# A nanobody against a Vibrionaceae DUF481 domain-containing protein

Target, a DUF481 domain-containing protein from Vibrionaceae: MKTSTKALLLASLLSSYTMADTSDNEAVINPDDLQDVTKINPQAAFFVTSDSDVRVSGIFSGKWNDNTNFSGFAEGIFGDKYGEDEFDTKYIGGRAQYFQAHGFDNSYIPRAGFSLDLVHKTQHGLDDTVLFSAGTVIAIDSRFTPGFQMFPNVAYTTGEVFGKSADGYLVNLFMTKPIGDNGAFMLAWPEYFDVSGSTVELESKSLNVIFQTPVKTNFGQWVVSKFSYNETNVTMPNGTKLKGDGELTLELGMKWYF

Starting nanobody, numbered sequentially rather than by an antibody scheme: QVQLQESGGGLVQAGGSLRLSCAASGSLFGIYIMGWYRQAPGKLRELVAAIYLGGRTDYADSVKGRFTISRDNAKNTVYLQMNSLKAEDTAVYYCNAESQFMLYDDEYWGQGTQVTVSS

In silico complex, binder last:
């Protein structure tokens, strides 16, 4: 089965972990002594893109308990993808991601968990593309990435490309870095999809670079910019092969914490 | 990487007031949810108050209306104003910082400061 072989490509090297980077303090926490607390940080964002599209996102993060945290978003993209009318704000695609991570007593994998990812794209003259991915995410020990954080993610992907069944894999690498002293930061996010079926293939390579900076002293409102490169190669149901020539997109938006 | 230092604890008569302070170090203070916890002997460490990004606050039912959490991000400092203190408020109070950014479970605790409410 080619599907099970692709699902077994989950491999990541773990940086070694030591206990020296956390609290040296005398406030030692025994899990039996601490009451569990659930905390949730909802967020909303709105962007305009250089393609004259609008993106609306709901973003959330938090913890279910002391050992389990989560992060995710769901978003829609609205516009006139076919260039027919600039005032037409139709839904043209969307994405949702969910990550949940757990602490491990392991010096190589300090935190790891699972990922869920759903992508939907509309296509002019073609049936939709809908891809669901499920996989594993890990956090690299920060001692091996001084000054930034790194989260590899590998997932099995299944769904439809142009209405035809396909499966394969998704690989992400999330990298974050603080900028200056005021809470601004950068997220760099290379992504790779490779899915195929009997009559379709889709290979997508992306690099996203996202800059965020707070604009209120309570850190509740942020300006966000995103630079994206994407190259997508497809084999159509009729056998035609289309190679992407790369696309650059700029997005500018606002984000709010509730 | 974040270090927390509490101050302002001490002995106070019932009905009195105290203001606790927690100074934080680190370049990412603004992305942390800050909180105050307390622990009396023989009890679980419990959340007293939390302040989120954007200024939303949560309080334990036992302190609502009497305690106020605030933060001054320019000074990297979190405060707990405690009014109308009761004997039941006697505990060690701990400052807490936690990040919910991405998938890291970054959590830091201060050393604690004793608050004692006498009758």
């Amino acid at each position: 089965m080619k599907t099970s072989t692709k699902a077994l490509l989950l491999a990541s090297l773990l940086s070694s972990y030591t206990m020296a980077d956390t609290s040296d303090n005398e406030a030692v926490i025994n899990p039996d002594d601490l009451q569990d607390v659930t905390k949730i940080n909802p967020q909303a964002a709105f962007f305009v893109t250089s393609d004259s599209d609008v993106r609306v996102s709901g973003i959330f993060s938090g913890k279910w308990n002391d050992n389990t945290n989560f992060s995710g978003f769901a978003e829609g993209i609205f516009g006139d993808k076919y260039g027919e009318d600039e005032f037409d704000t139709k839904y043209i695609g969307g994405r949702a991601q969910y990550f949940q991570a757990h602490g491990f007593d392991n010096s190589y994998i300090p935190r790891a968990g699972f990922s869920l990812d759903l992508v939907h794209k509309t296509q002019h003259g073609l049936d939709d593309t809908v891809l669901f991915s499920a996989g594993t995410v890990i956090a690299i020990d920060s001692r091996f990435t001084p000054g930034f954080q790194m989260f590899p993610n590998v997932a099995y992907t299944t769904g439809e490309v142009f209405g035809k069944s396909a499966d394969g894999y998704l690989v992400n690498l999330f990298m974050t870095k603080p900028i200056g002293d005021n809470g601004a930061f950068m997220l760099a996010w290379p992504e790779y999809f490779d899915v195929s079926g009997s009559t379709v293939e889709l290979e997508s390579k992306s690099l996203n670079v996202i800059f965020q900076t707070p604009v209120k002293t309570n850190f509740g409102q942020w300006v966000v910019s995103k630079f994206s490169y994407n190259e997508t190669n497809v084999t159509m149901p009729n056998g035609t092969k289309l190679k992407g020539d790369g696309e650059l997109t700029l997005e500018l938006g606002m984000k709010w914490y509730f | 990487q974040v270090q927390l230092q509490e101050s302002g604890g001490g002995l106070v008569q019932a009905g009195g007031s105290l203001r606790l302070s927690c100074a934080a170090s680190g370049s990412l203070f603004g992305i942390y949810i800050m909180g105050w916890y307390r622990q009396a002997p023989g009890k679980l460490r419990e959340l007293v108050a939390a302040i989120y990004l954007g200024g939303r606050t949560d309080y334990a039912d036992s302190v609502k209306g009497r305690f106020t959490i605030s933060r001054d991000n320019a000074k990297n400092t979190v405060y707990l104003q405690m009014n109308s203190l009761k004997a039941e408020d006697t505990a060690v109070y701990y400052c807490n910082a936690e990040s919910q950014f991405m998938l890291y479970d970054d959590e830091y605790w201060g050393q604690g400061t004793q608050v004692t409410v006498s009758s």

Every structure and every effect on binding here is a computational prediction, not a measurement.

## The target's lysines, strands and C-terminus

Round 1 pairs E98→W with E107→R in the nanobody's CDR3. E98 forms salt bridges with target K39 and K63, while E107 pairs with K63 and lies near target D66. Modeling suggests that the swaps loosen binding drastically relative to the starting design. No reliable pose emerges. Stripping both acids from beside the lysines, and adding a positive charge, is the likely cause, though the swaps' shares cannot be separated.

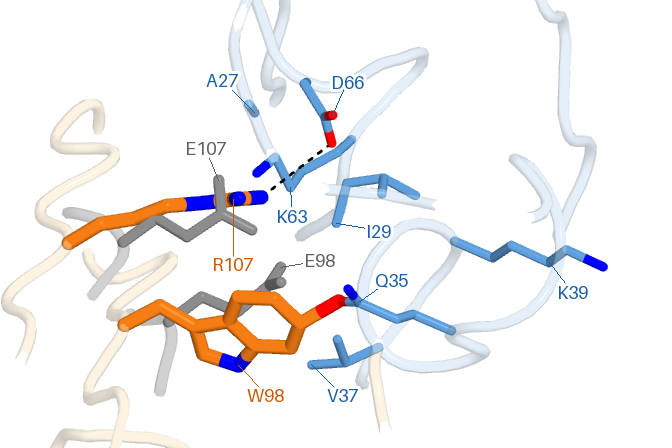
E98→W and E107→R near target K39, K63 and D66, with old side chains gray, new ones orange and target residues blue. Each close-up shows one of several predicted models, with close polar atoms joined by dashes; the description keeps to bonds found in a majority of the models.

Round 2 tries G54→H in CDR2, where the glycine backbone hydrogen-bonds to target N218. Binding drops, per the model. The histidine gives up N218, lies against target Y257 and F258, and hydrogen-bonds to the F258 backbone. The loop may have little room for a side chain here.

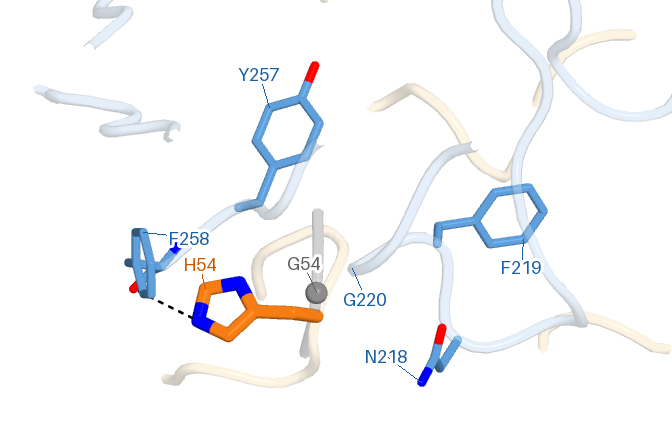
G54→H with target N218, Y257 and F258.

Round 3 makes Y104→L, replacing a CDR3 ring that rests on target Q149 and F151. Predicted binding is preserved, and the starting design remains the running best. Leucine keeps F151 and makes a backbone hydrogen bond to target N69, so the ring seems dispensable.

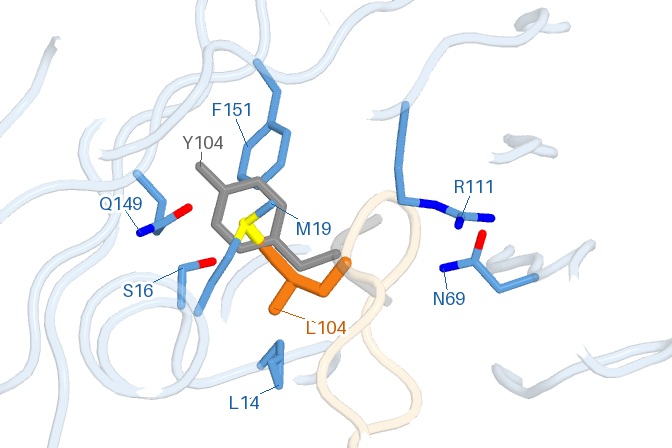
Y104→L with target N69, Q149 and F151.

Round 4 is R56→Y. This CDR2 arginine hydrogen-bonds to the backbones of target I40 and F258 and leans on F258. The model suggests that the swap loosens binding severely, and it finds no convincing pose. Tyrosine probably cannot reproduce the way arginine's several hydrogen-bond donors bridge separate stretches of backbone.

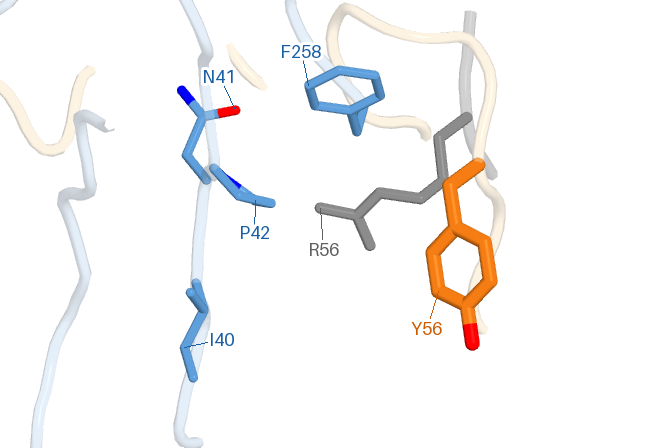
R56→Y with target I40, N41 and F258.

## CDR1, CDR2 and the patch around K39

Round 5 tries F29→Y at a CDR1 position with no stable target contact. Binding rises, per the model, and this becomes the running best. The pose shifts: Y29 settles on target P178 and F185, binder I33 reaches target K39, and binder G54 lets go of N218. The new packing plausibly accounts for the gain, although the hydroxyl has no evident partner.

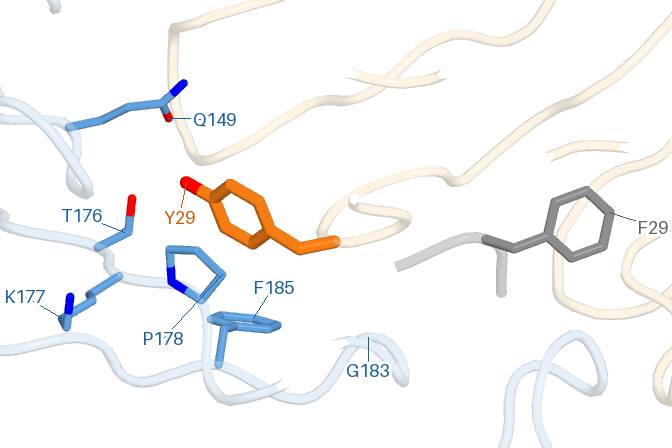
F29→Y with target P178, G183 and F185, the old binder laid onto the new pose.

Round 6 makes L53→V in CDR2, where leucine touches target Y257. Predicted binding is preserved, so leucine stays. In a shifted pose, valine contacts target F219 and Y257, and its backbone hydrogen-bonds to target N41. A smaller hydrophobic group apparently suffices.

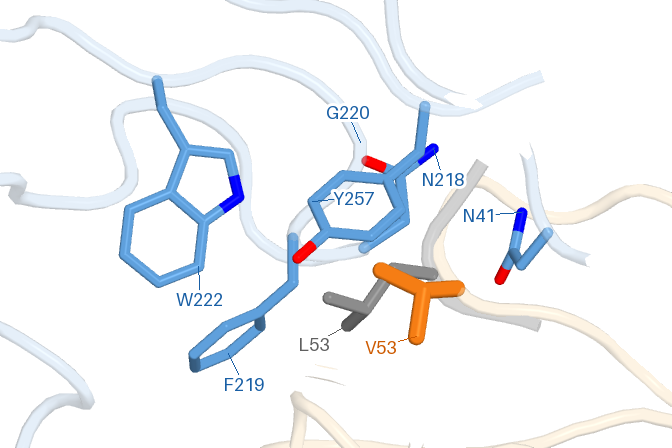
L53→V with target N41, F219 and Y257.

Round 7 combines L28→G with Y108→S. L28 only grazes target D181, and Y108 has no lasting contact. The modeled complex suggests that the pair leaves binding unchanged, and neither is kept. The pose moves, with G28 brushing target G180 and D181 and S108 still unengaged. Both side chains look peripheral.

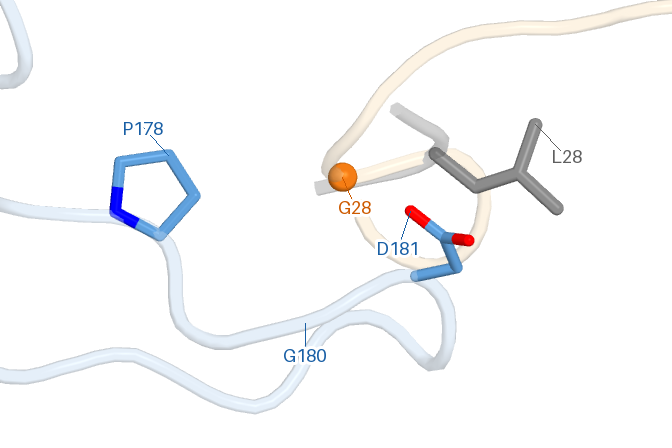
L28→G with target P178, G180 and D181.

Round 8 is E98→L, replacing the glutamate that salt-bridges target K39 and K63. Binding drops steeply, per the model. Leucine still touches K39 but cannot pair with either charge. As the pose shifts, framework Y37 loses its hydrogen bond to K39, and framework L44 and R45 lose target D33. Together with round 1, this suggests that the acid helps hold the whole binder in register.

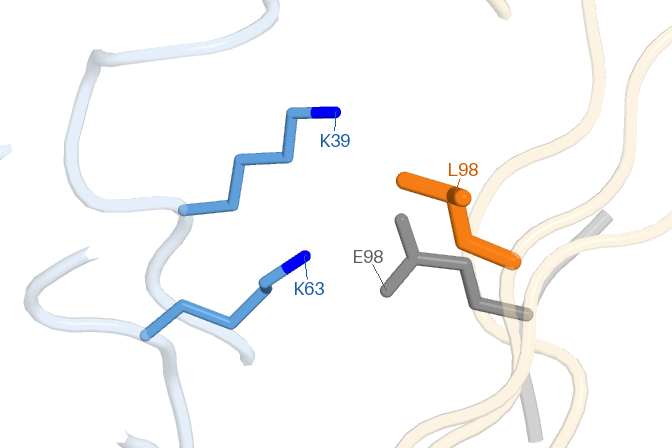
E98→L with target K39 and K63.

Round 9 pairs L53→F with F101→L. L53 touches target Y257, and F101 in CDR3 lies on target T176 and F185. Predicted binding is preserved, and the running best stands. F53 meets target F219 and Y257, while L101 keeps F185 and trades T176 for Q149. Both sites seem to accept either hydrophobic shape, unless opposing effects cancel.

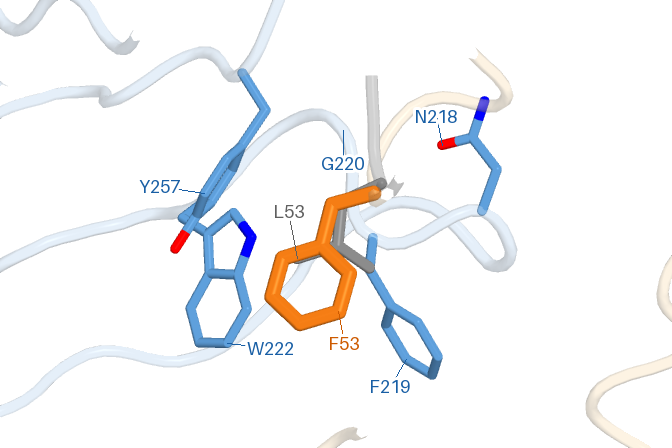
L53→F with target F219, W222 and Y257.

Round 10 tries L28→N, again at the leucine skimming target D181. The model suggests no real change in binding, so the swap is dropped. Asparagine rests on target P178 in a shifted pose. As in round 7, side-chain identity seems to matter little here.

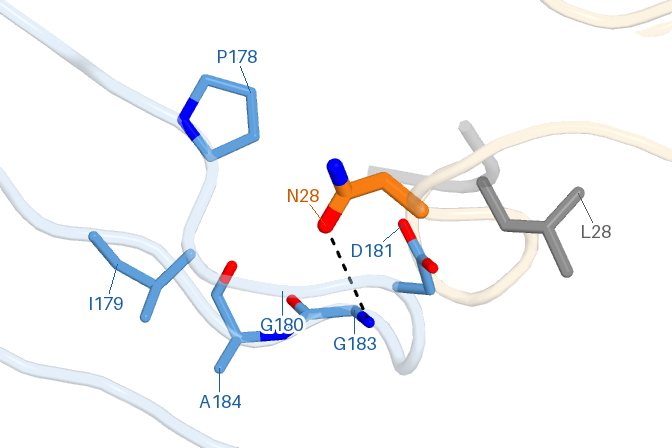
L28→N with target P178, G180 and D181.

## The aromatic patches and neighboring strands

Round 11 combines F101→L with M102→F. F101 lies on target T176 and F185, and M102 on target F99, F151 and F174. Binding rises, per the model, and both swaps enter the running best. The pose adjusts, with L101 holding F185 and F102 adding target S71 to methionine's partners. A ring plausibly fills this aromatic cluster better, but neither swap is tested alone.

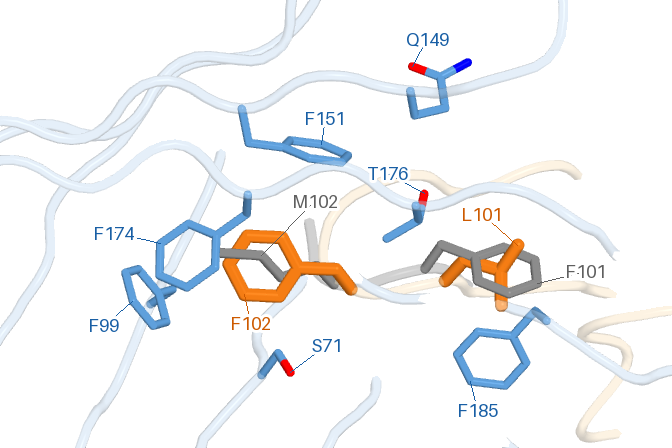
F101→L and M102→F with target S71, F99, F151, F174 and F185.

Round 12 makes L53→I, with the leucine now against target F219 and Y257. Predicted binding is improved, and isoleucine joins the running best. Its partners are the same, so the contacts do not explain the gain. Valine shares its branching and brought no benefit earlier, so the combination of length and shape may matter.

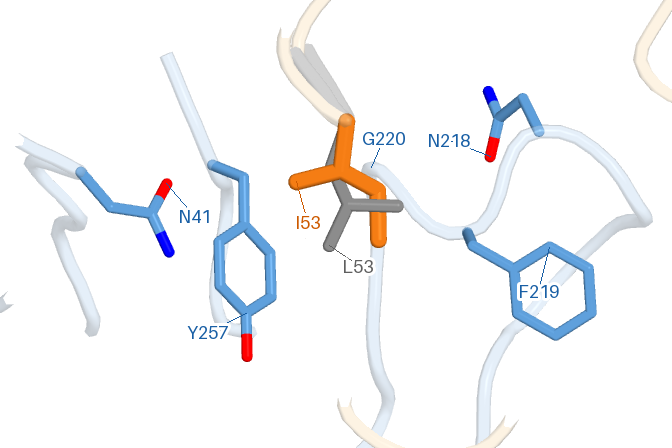
L53→I with target F219 and Y257.

Round 13 is F102→I, removing the ring that contacts target S71, F99, F151 and F174. The modeled complex suggests that this loosens binding sharply. Isoleucine retains only F151 and F174, and binder D105 loses its salt bridge to target R111. Methionine and phenylalanine both reach F99, so reach probably counts as well as hydrophobicity.

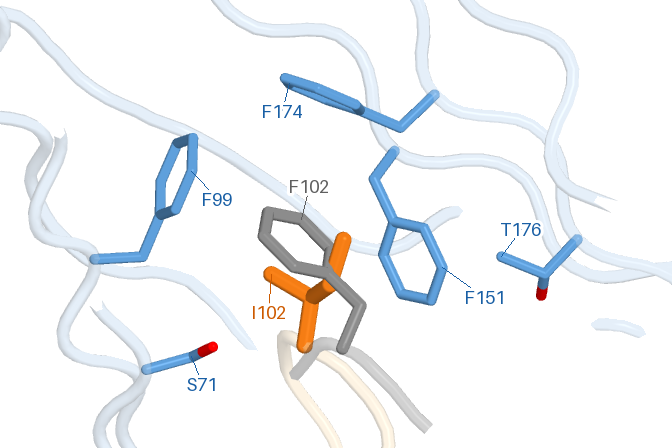
F102→I with target S71, F99, F151 and F174.

Round 14 tries L103→H. This CDR3 leucine nestles among target F70, F99, A101, V137 and F151, its backbone hydrogen-bonded to target N69. Binding drops heavily, per the model, and no dependable pose remains. A polar imidazole is probably a poor fit for such greasy surroundings.

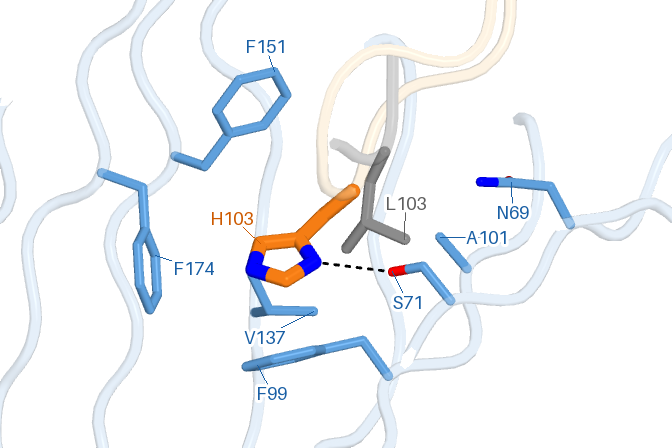
L103→H with target N69, F99, A101, V137 and F151.

Round 15 makes Q100→G in CDR3, where glutamine lies on target G62 and hydrogen-bonds to the backbones of G62 and F70. Predicted binding is impaired. Glycine makes no sustained contact, binder L103 loses its bond to target N69, and binder Y104 leaves target F151. The glutamine likely steadies the rest of the loop.

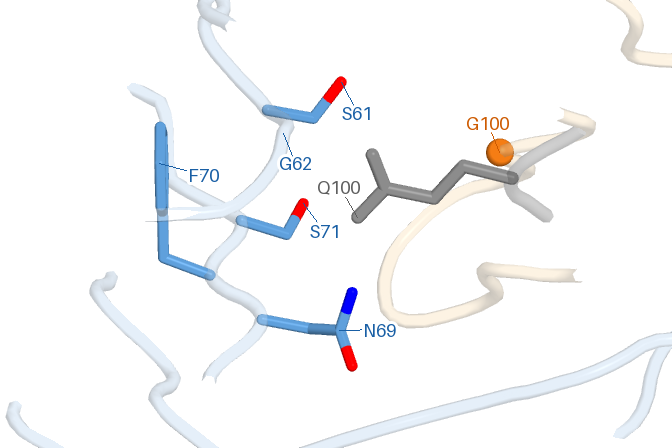
Q100→G with target G62, N69 and F70.

Round 16 pairs G54→V with L101→T. G54 just skims target Y257 and F258, while L101 sits on target T176 and F185. The model suggests that the pair loosens binding greatly. V54 presses on Y257 and F258, T101 exchanges its packing for a hydrogen bond to target Q149, and binder D105 switches from target R111 to K63. Crowding at 54, as suspected in round 2, or lost hydrophobic contact at 101 could be responsible.

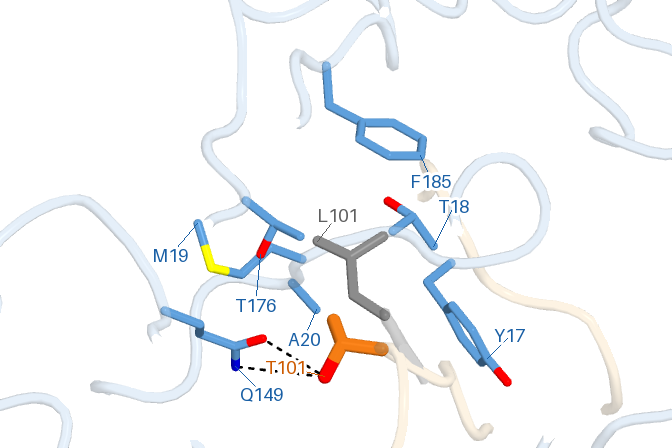
L101→T with target Q149, T176 and F185.

Round 17 tries Y32→L in CDR1, where tyrosine lies against target N41. Binding drops, per the model. Leucine keeps N41 and adds target Y257, but CDR3 suffers: Q100 loses its bond to target F70, L101 leaves target T176, and L103 loses its bond to target N69. The tyrosine may help support that loop.

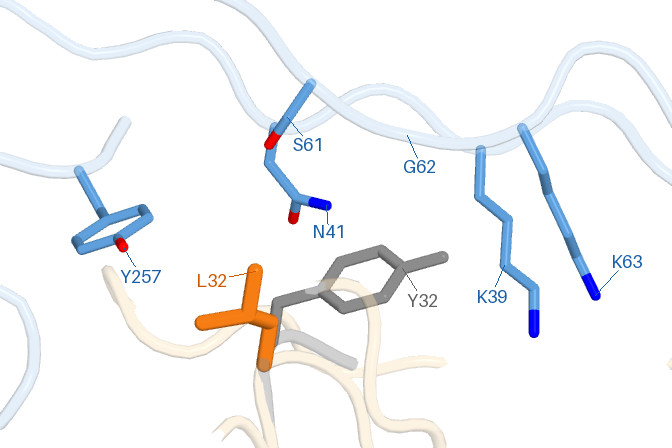
Y32→L with target K39, N41 and Y257.

## The interface as a whole

The best design overall comes from round 12 and carries F29→Y, L53→I, F101→L and M102→F. It is predicted to bind far better than the start, with a confidently modeled interface.

Final nanobody: QVQLQESGGGLVQAGGSLRLSCAASGSLYGIYIMGWYRQAPGKLRELVAAIYIGGRTDYADSVKGRFTISRDNAKNTVYLQMNSLKAEDTAVYYCNAESQLFLYDDEYWGQGTQVTVSS

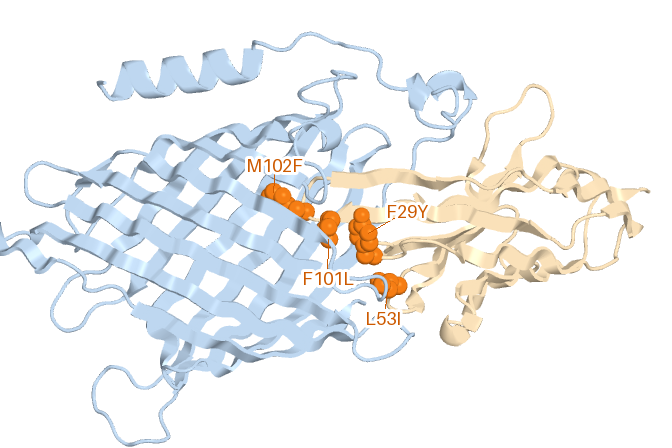
The final complex, with the target pale blue, the binder pale orange and the side chains that differ from the start as orange spheres.

The predictions favor a hydrophobic CDR3 tip: phenylalanine at binder 102 against target F99, F151 and F174, leucine at 103 beside target V137, and leucine or phenylalanine at 101 on target F185. Around it they favor polar anchors, namely binder E98 paired with target K39 and K63, and binder Q100 and R56 bonded to target backbone. Binder D105 and E107 also meet basic residues, though neither is tested alone.

At the edges, the model prefers Y29 on target P178, Y32 on target N41, I53 on target F219 and Y257, and glycine at 54. Binder positions 28, 104 and 108 look forgiving. On these predictions, avoid removing the acid at 98, putting a short branched residue at 102 or a polar one at 103, adding bulk at 54, or giving up the hydrogen bonds at 56 and 100.